Side-chain swaps in a minibinder against a KEOPS Pcc1-like subunit

The target is the KEOPS complex Pcc1-like subunit from Natranaeroarchaeum.

Target sequence: MDAFVHGATYTFAYDSATVARIIERSVRPEVGDIDDERSQVSLSRSESTIEVTVEATDLVALRAASNTWLTLVDVAESVADCGRACR

Starting binder sequence: MSSNRPKIYFATIILENGNTVRQRFVSESIKEIVRYIVDLFDKIKEVILKDEDEEYIFDSLKELRKFLLQ

Structure prediction before any mutation:
């Protein structure tokens, strides 16, 4: 019986590895805080691309974790843009 | 016990903003998968959904919704 039978990988492409690293560092602290019994999240970066992988026991948990992470990444992107514009 | 056995589905979803989503599902019904995708994303450019045997290509959110009505 496989507890995490559903999964989703979200790929975010950025203009540079520097931008991707900023986004990664902004969201990585949240990885452990979002996990629960019904879902698990992992984060990886390759060059200028970030991958967020969500695994879940059911579609409801998959949707909830996915929405949370999509929101977190959206916020991180806004902060990164503000930092660049303010400089 | 069950009349249908779950299958493994892989979906590649291309969003209008250029981001991609790859999903793996275990489900007895391809329509459950399509409904899940439609409910989660509003701005879909393309979905490629496949199992061991077949591949389904949807060129828009409208095509996904049409599939659900069949």
């Amino acid at each position: 019986m496989d507890a995490f039978v559903h999964g989703a990988t979200y790929t975010f492409a950025y203009d540079s590895a520097t931008v991707a690293r900023i986004i990664e560092r902004s969201v990585r602290p949240e990885v452990g805080d979002i996990d629960d019994e019904r879902s698990q999240v992992s984060l990886s970066r390759s060059e200028s691309t970030i991958e967020v992988t969500v695994e879940a026991t059911d579609l409801v948990a998959l949707r909830a974790a996915s929405n949370t992470w999509l929101t977190l990444v959206d916020v991180a992107e806004s902060v990164a843009d503000c930092g660049r514009a303010c400089r | 016990m069950s009349s249908n056995r779950p299958k493994i589905y892989f979906a590649t979803i291309i969003l209008e903003n250029g981001n991609t989503v790859r999903q793996r599902f275990v489900s007895e019904s391809i329509k459950e998968i399509v409904r899940y995708i439609v409910d989660l994303f509003d701005k879909i450019k393309e979905v490629i959904l496949k199992d061991e045997d077949e591949e389904y290509i949807f060129d828009s959110l409208k095509e996904l919704r049409k599939f659900l009505l069949q």

Every structure and binding outcome here is computed, and none has been measured.

Variant 1. Versus the starting design, our first baseline, the binder swap Arg24Met is predicted to bind worse. On binder strand 2, Arg24 pairs backbone to backbone with target Gly7 and also hydrogen-bonds to the backbone of target Val5. Methionine's side chain cannot donate such a bond, but this variant yields no reliable model of the complex, so its contacts are unknown. Arg24 stays.

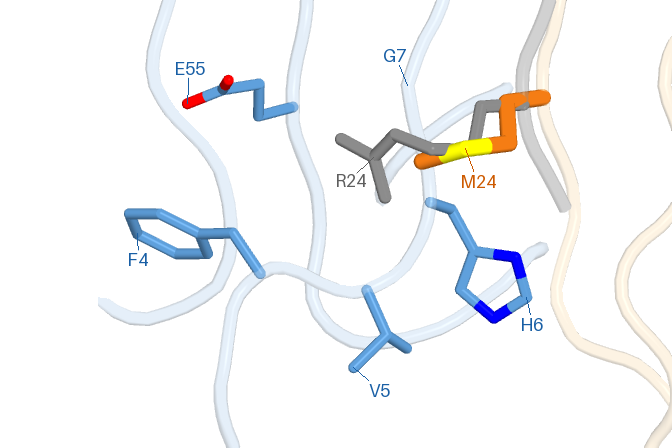
Arg24Met near target Val5, His6 and Gly7, with the old side chain gray, the new one orange and target residues blue. These views use one predicted model apiece and draw its polar contacts as dashes; the text follows the consensus of the predictions, so the two can differ.

Variant 2. With Tyr36Phe in place, predicted binding is much stronger than for the baseline. From binder helix 1, either ring rests against target Leu59, Leu62 and Arg63, and binder Leu40 now also reaches target Tyr10. The swap removes only a hydroxyl, which suggests that this largely greasy patch of target helix prefers a fully nonpolar ring. This becomes the baseline.

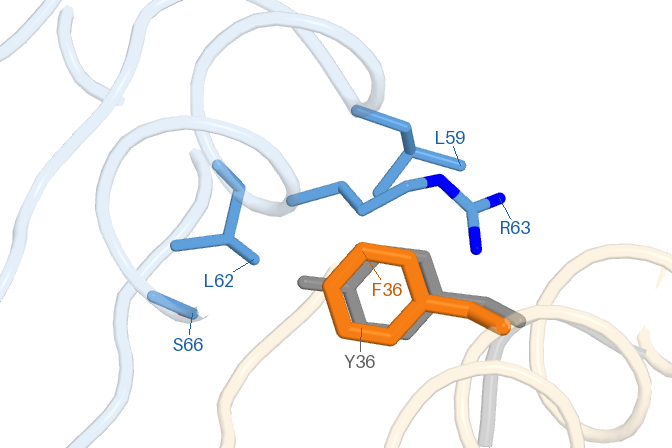
Tyr36Phe beside target Leu59, Leu62, Arg63 and Ser66.

Variant 3. Once Asp59Tyr is introduced, the modelled interaction strengthens. Binder position 59 lies in a loop and makes no lasting contact with the target as either aspartate or tyrosine, so the contacts do not explain the gain. The swap is carried forward.

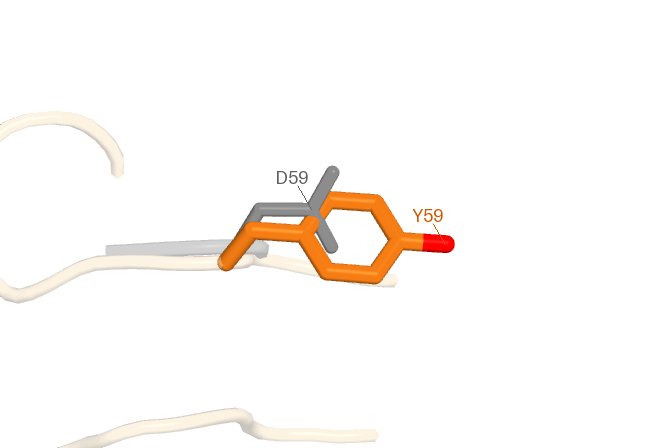
Asp59Tyr on the binder, with no target residue near enough to draw.

Variant 4. All told, the Gln23Tyr variant is expected to bind more weakly than the baseline. This strand 2 position keeps its contact with target Ala8 and adds both packing and a hydrogen bond with target Tyr10. However, binder Phe41 loses its hold on target Tyr10 and Leu70. The new contacts may cost more in nearby nonpolar packing than they return, and the swap is dropped.

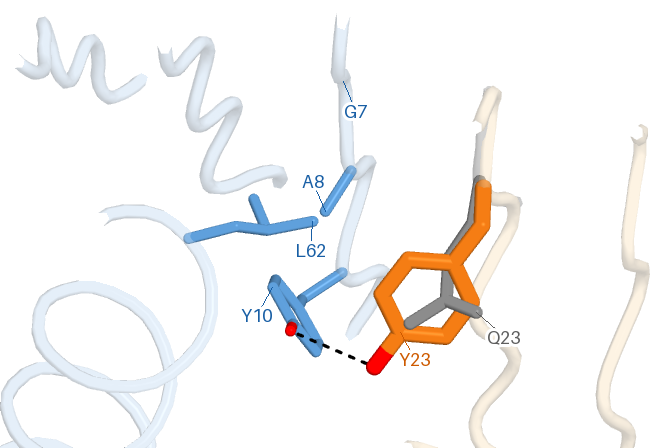
Gln23Tyr with target Gly7, Ala8, Tyr10 and Leu62.

Variant 5. Val21Met + Phe41Leu weakens predicted binding. On strand 2, methionine lies against target Tyr10 as valine does. In the binder loop, the smaller Leu41 gives up the ring's contact with Tyr10 and only grazes target Leu70. Either that lost packing or the replacement of a strand-favoring valine could be responsible, since the swaps arrive together. The baseline stands.

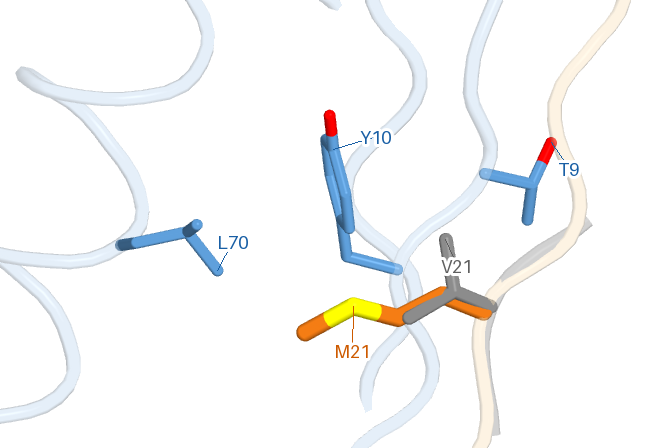
Val21Met next to target Thr9, Tyr10 and Leu70.

Variant 6. Versus the baseline, Glu32Lys + Phe36Gln is predicted to bind far worse. Both swaps sit on binder helix 1, where position 32 still touches target Leu59 despite its reversed charge. Gln36 keeps the contact with target Arg63 but trades packing against target Leu59 and Leu62 for a hydrogen bond to the Leu59 backbone. A polar amide is probably a poor cover for these leucines, though the lysine may contribute. Neither swap is kept.

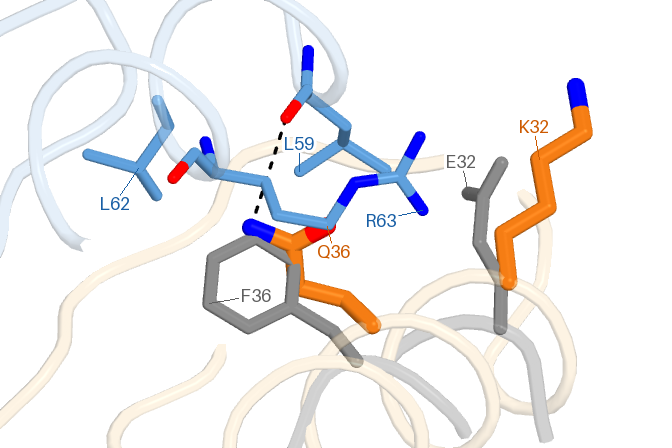
Phe36Gln and Glu32Lys with target Leu59, Leu62 and Arg63.

Variant 7. With Glu28Asp + Phe41Leu in place, computed binding is stronger than for the baseline. Binder loop position 28 has no stable target contact before or after, while Leu41 again loses target Tyr10 and just brushes target Leu70. The contacts offer no reason for the gain. Leu41 is at least compatible with improvement, which casts suspicion on Val21Met in variant 5. Both swaps join the baseline.

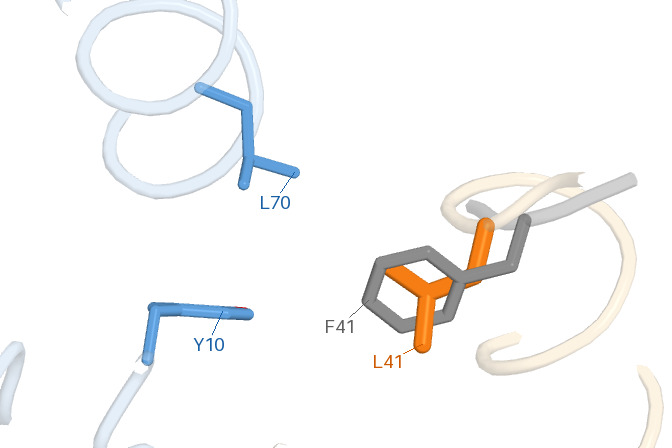
Phe41Leu beside target Tyr10 and Leu70.

Variant 8. Once Glu32Trp + Phe36Leu + Leu40Ile is introduced, the predicted interaction weakens. Along binder helix 1, Trp32 lets go of target Leu59, and Leu36 no longer reaches target Leu62. Ile40 keeps target Tyr10 and Ser66 and gains Arg63, but loses Asn67 and Leu70. Although binder Leu41 picks up Tyr10, the fit against the target helix seems poorer, with no single swap clearly at fault. The baseline is unchanged.

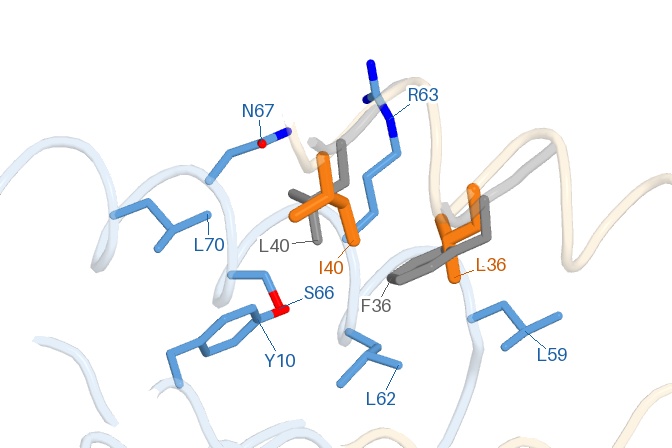
Leu40Ile and Phe36Leu among target Tyr10, Leu59, Leu62, Arg63, Ser66, Asn67 and Leu70.

Variant 9. All told, the Glu16Lys variant is predicted to bind about as well as the baseline. Neither side chain at this binder loop position settles against the target, which plausibly explains why reversing the charge matters so little. Glu16 stays.

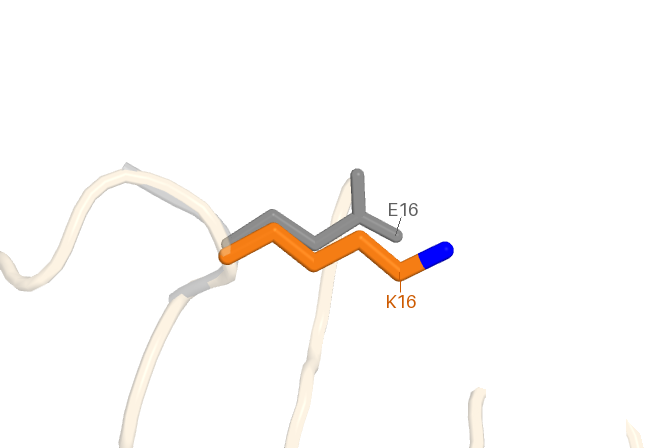
Glu16Lys on the binder, with no target residue within drawing range.

Variant 10. Arg24Met, now made on the current baseline, greatly weakens predicted binding. Met24 preserves the strand's backbone pairing with target Gly7 but loses the hydrogen bond to the backbone of target Val5. Strand pairing alone appears insufficient here, with a polar side chain supplying a useful second anchor. Arginine is retained.

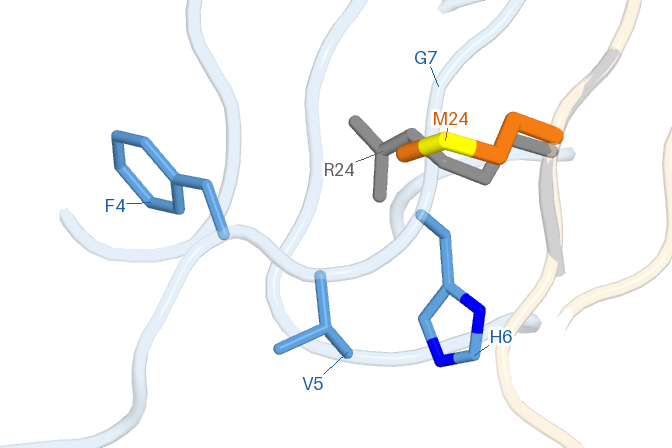
Arg24Met alongside target Phe4, Val5, His6 and Gly7.

Variant 11. Versus the baseline, Pro6Glu + Gln23Ile is expected to bind about equally well. Binder loop position 6 makes no persistent target contact in either form. Ile23 meets target Ala8 just as glutamine does, while binder Phe25 slips off target Leu62. Position 23 thus seems to tolerate a nonpolar side chain, but the pair is not adopted.

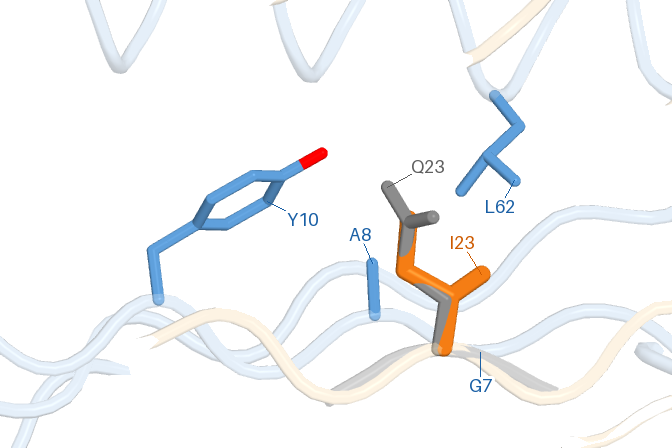
Gln23Ile with target Gly7, Ala8, Tyr10 and Leu62.

Variant 12. With Arg24His in place, modelled binding is about the same as for the baseline. Histidine keeps the strand pairing and loses the bond to target Val5, as methionine does. It also packs against target His6 and Gly7 and makes another hydrogen bond to the Gly7 backbone. These contacts may compensate, suggesting that a grip on the target backbone matters more than arginine itself. The baseline keeps Arg24.

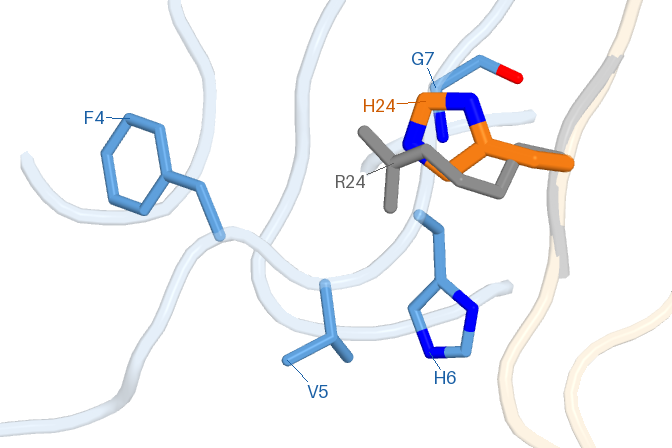
Arg24His near target Phe4, Val5, His6 and Gly7.

Variant 13. Once Asn19Leu + Glu32Leu + Leu40Asp is introduced, the computed interaction weakens sharply. On strand 2, Leu19 still touches target Phe12 but loses asparagine's contact with target Thr11 and its hydrogen bond to the Ala13 backbone. On helix 1, Leu32 hardly reaches target Leu59, and Asp40 replaces packing on target Tyr10, Ser66, Asn67 and Leu70 with a hydrogen bond to Tyr10. Partly burying a carboxylate is likely costly, though the effects cannot be separated. The variant is discarded.

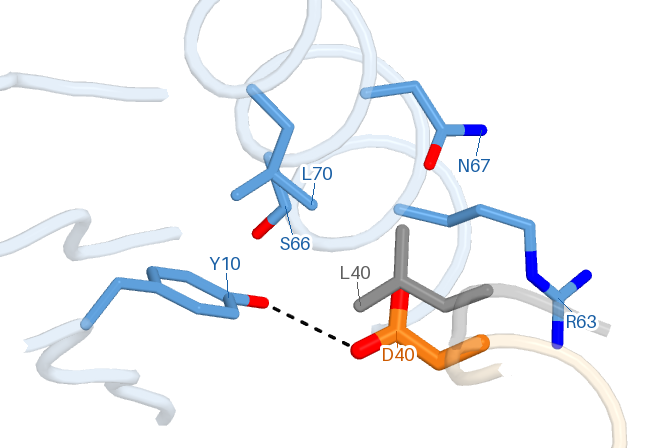
Leu40Asp with target Tyr10, Arg63, Ser66, Asn67 and Leu70.

Variant 14. All told, the Gln23Phe + Phe25Leu + Tyr56Trp variant is predicted to bind more strongly than the baseline. Phe23 rests on target Ala8, without the bond to target Tyr10 that tyrosine makes in variant 4. Nearby on strand 2, Leu25 exchanges packing against target Leu59 and Leu62 for glancing contact with those residues, His6 and Gly7. Position 56, on binder strand 4, remains without stable target contact, and binder Leu40 loses target Asn67. A nonpolar ring may suit Ala8, but the contacts do not explain the gain. All three swaps enter the baseline.

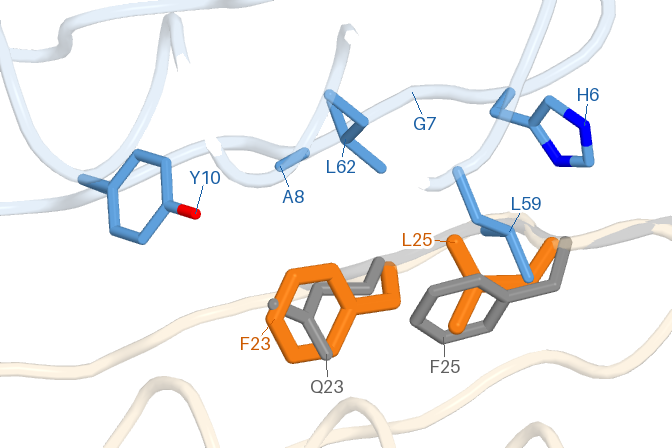
Phe25Leu and Gln23Phe among target His6, Gly7, Ala8, Tyr10, Leu59 and Leu62.

Variant 15. Arg22Tyr + Leu25His + Glu32Ala severely weakens predicted binding. On strand 2, Tyr22 keeps its backbone pairing with target Thr9 but loses arginine's packing there. His25 hydrogen-bonds to target His6 and packs against it and target Leu59, which the short Ala32 no longer holds. Binder Arg24 gains a salt bridge to target Glu55, while binder Val26 loses its backbone hydrogen bond to His6. The new polar contacts apparently fail to repay these losses, and the baseline stands.

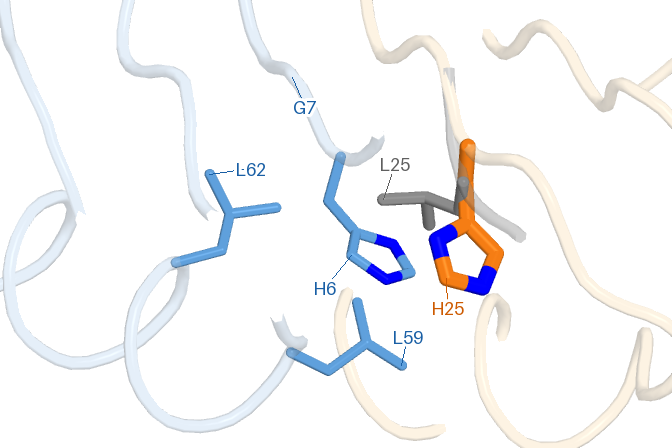
Leu25His beside target His6, Gly7, Leu59 and Leu62.

Variant 16. Versus the baseline, Arg22Lys + Leu25Phe + Phe36Tyr is predicted to bind worse. Lys22 retains backbone pairing with target Thr9 but not the packing, while Phe25 settles back on target Leu59 and Leu62. Tyr36 gains hydrogen bonds to the backbone of target Leu62 and Arg63 but leaves Leu59. Variant 2 makes the restored hydroxyl a likely contributor, although it is not isolated here. These swaps are dropped.

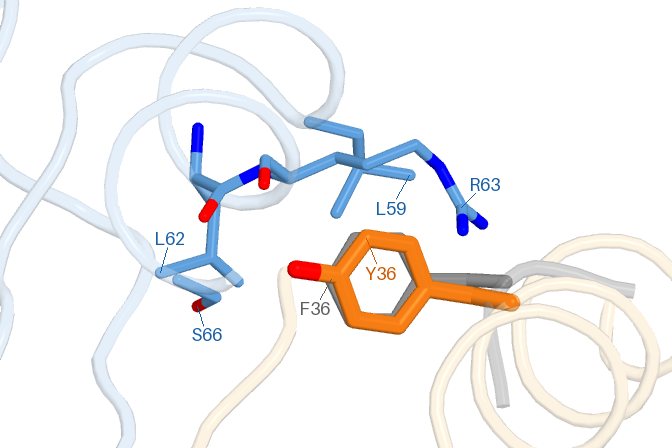
Phe36Tyr with target Leu59, Leu62, Arg63 and Ser66.

The best design overall is variant 14, predicted to bind far better than the start, with a confidently modelled interface. It carries Gln23Phe + Phe25Leu + Glu28Asp + Tyr36Phe + Phe41Leu + Tyr56Trp + Asp59Tyr.

Final binder sequence: MSSNRPKIYFATIILENGNTVRFRLVSDSIKEIVRFIVDLLDKIKEVILKDEDEEWIFYSLKELRKFLLQ

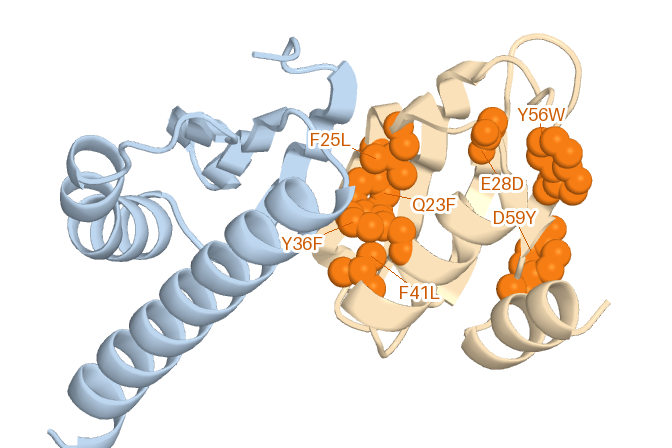
The final complex, with the target pale blue, the binder pale orange and side chains that differ from the start as orange spheres.

The predictions favor a binder that pairs strand 2 with the target strand through the backbones of Thr20, Arg22 and Arg24. Position 24 prefers a side chain that can also hydrogen-bond to the target backbone, such as arginine or histidine. Position 23 accepts glutamine, isoleucine or phenylalanine over target Ala8. Binder Asn19, Val21, Arg22 and Glu32 look worth keeping, though they are only swapped in combinations.

On helix 1, the predictions most clearly favor phenylalanine at 36, against target Leu59, Leu62 and Arg63, and more tentatively leucine at 40, against target Ser66. They argue against methionine at 24, tyrosine at 23 or 36 and, from combined swaps, glutamine at 36, aspartate at 40 and histidine at 25. An extra hydrogen bond seldom appears to pay on this target when it comes at the expense of nonpolar packing.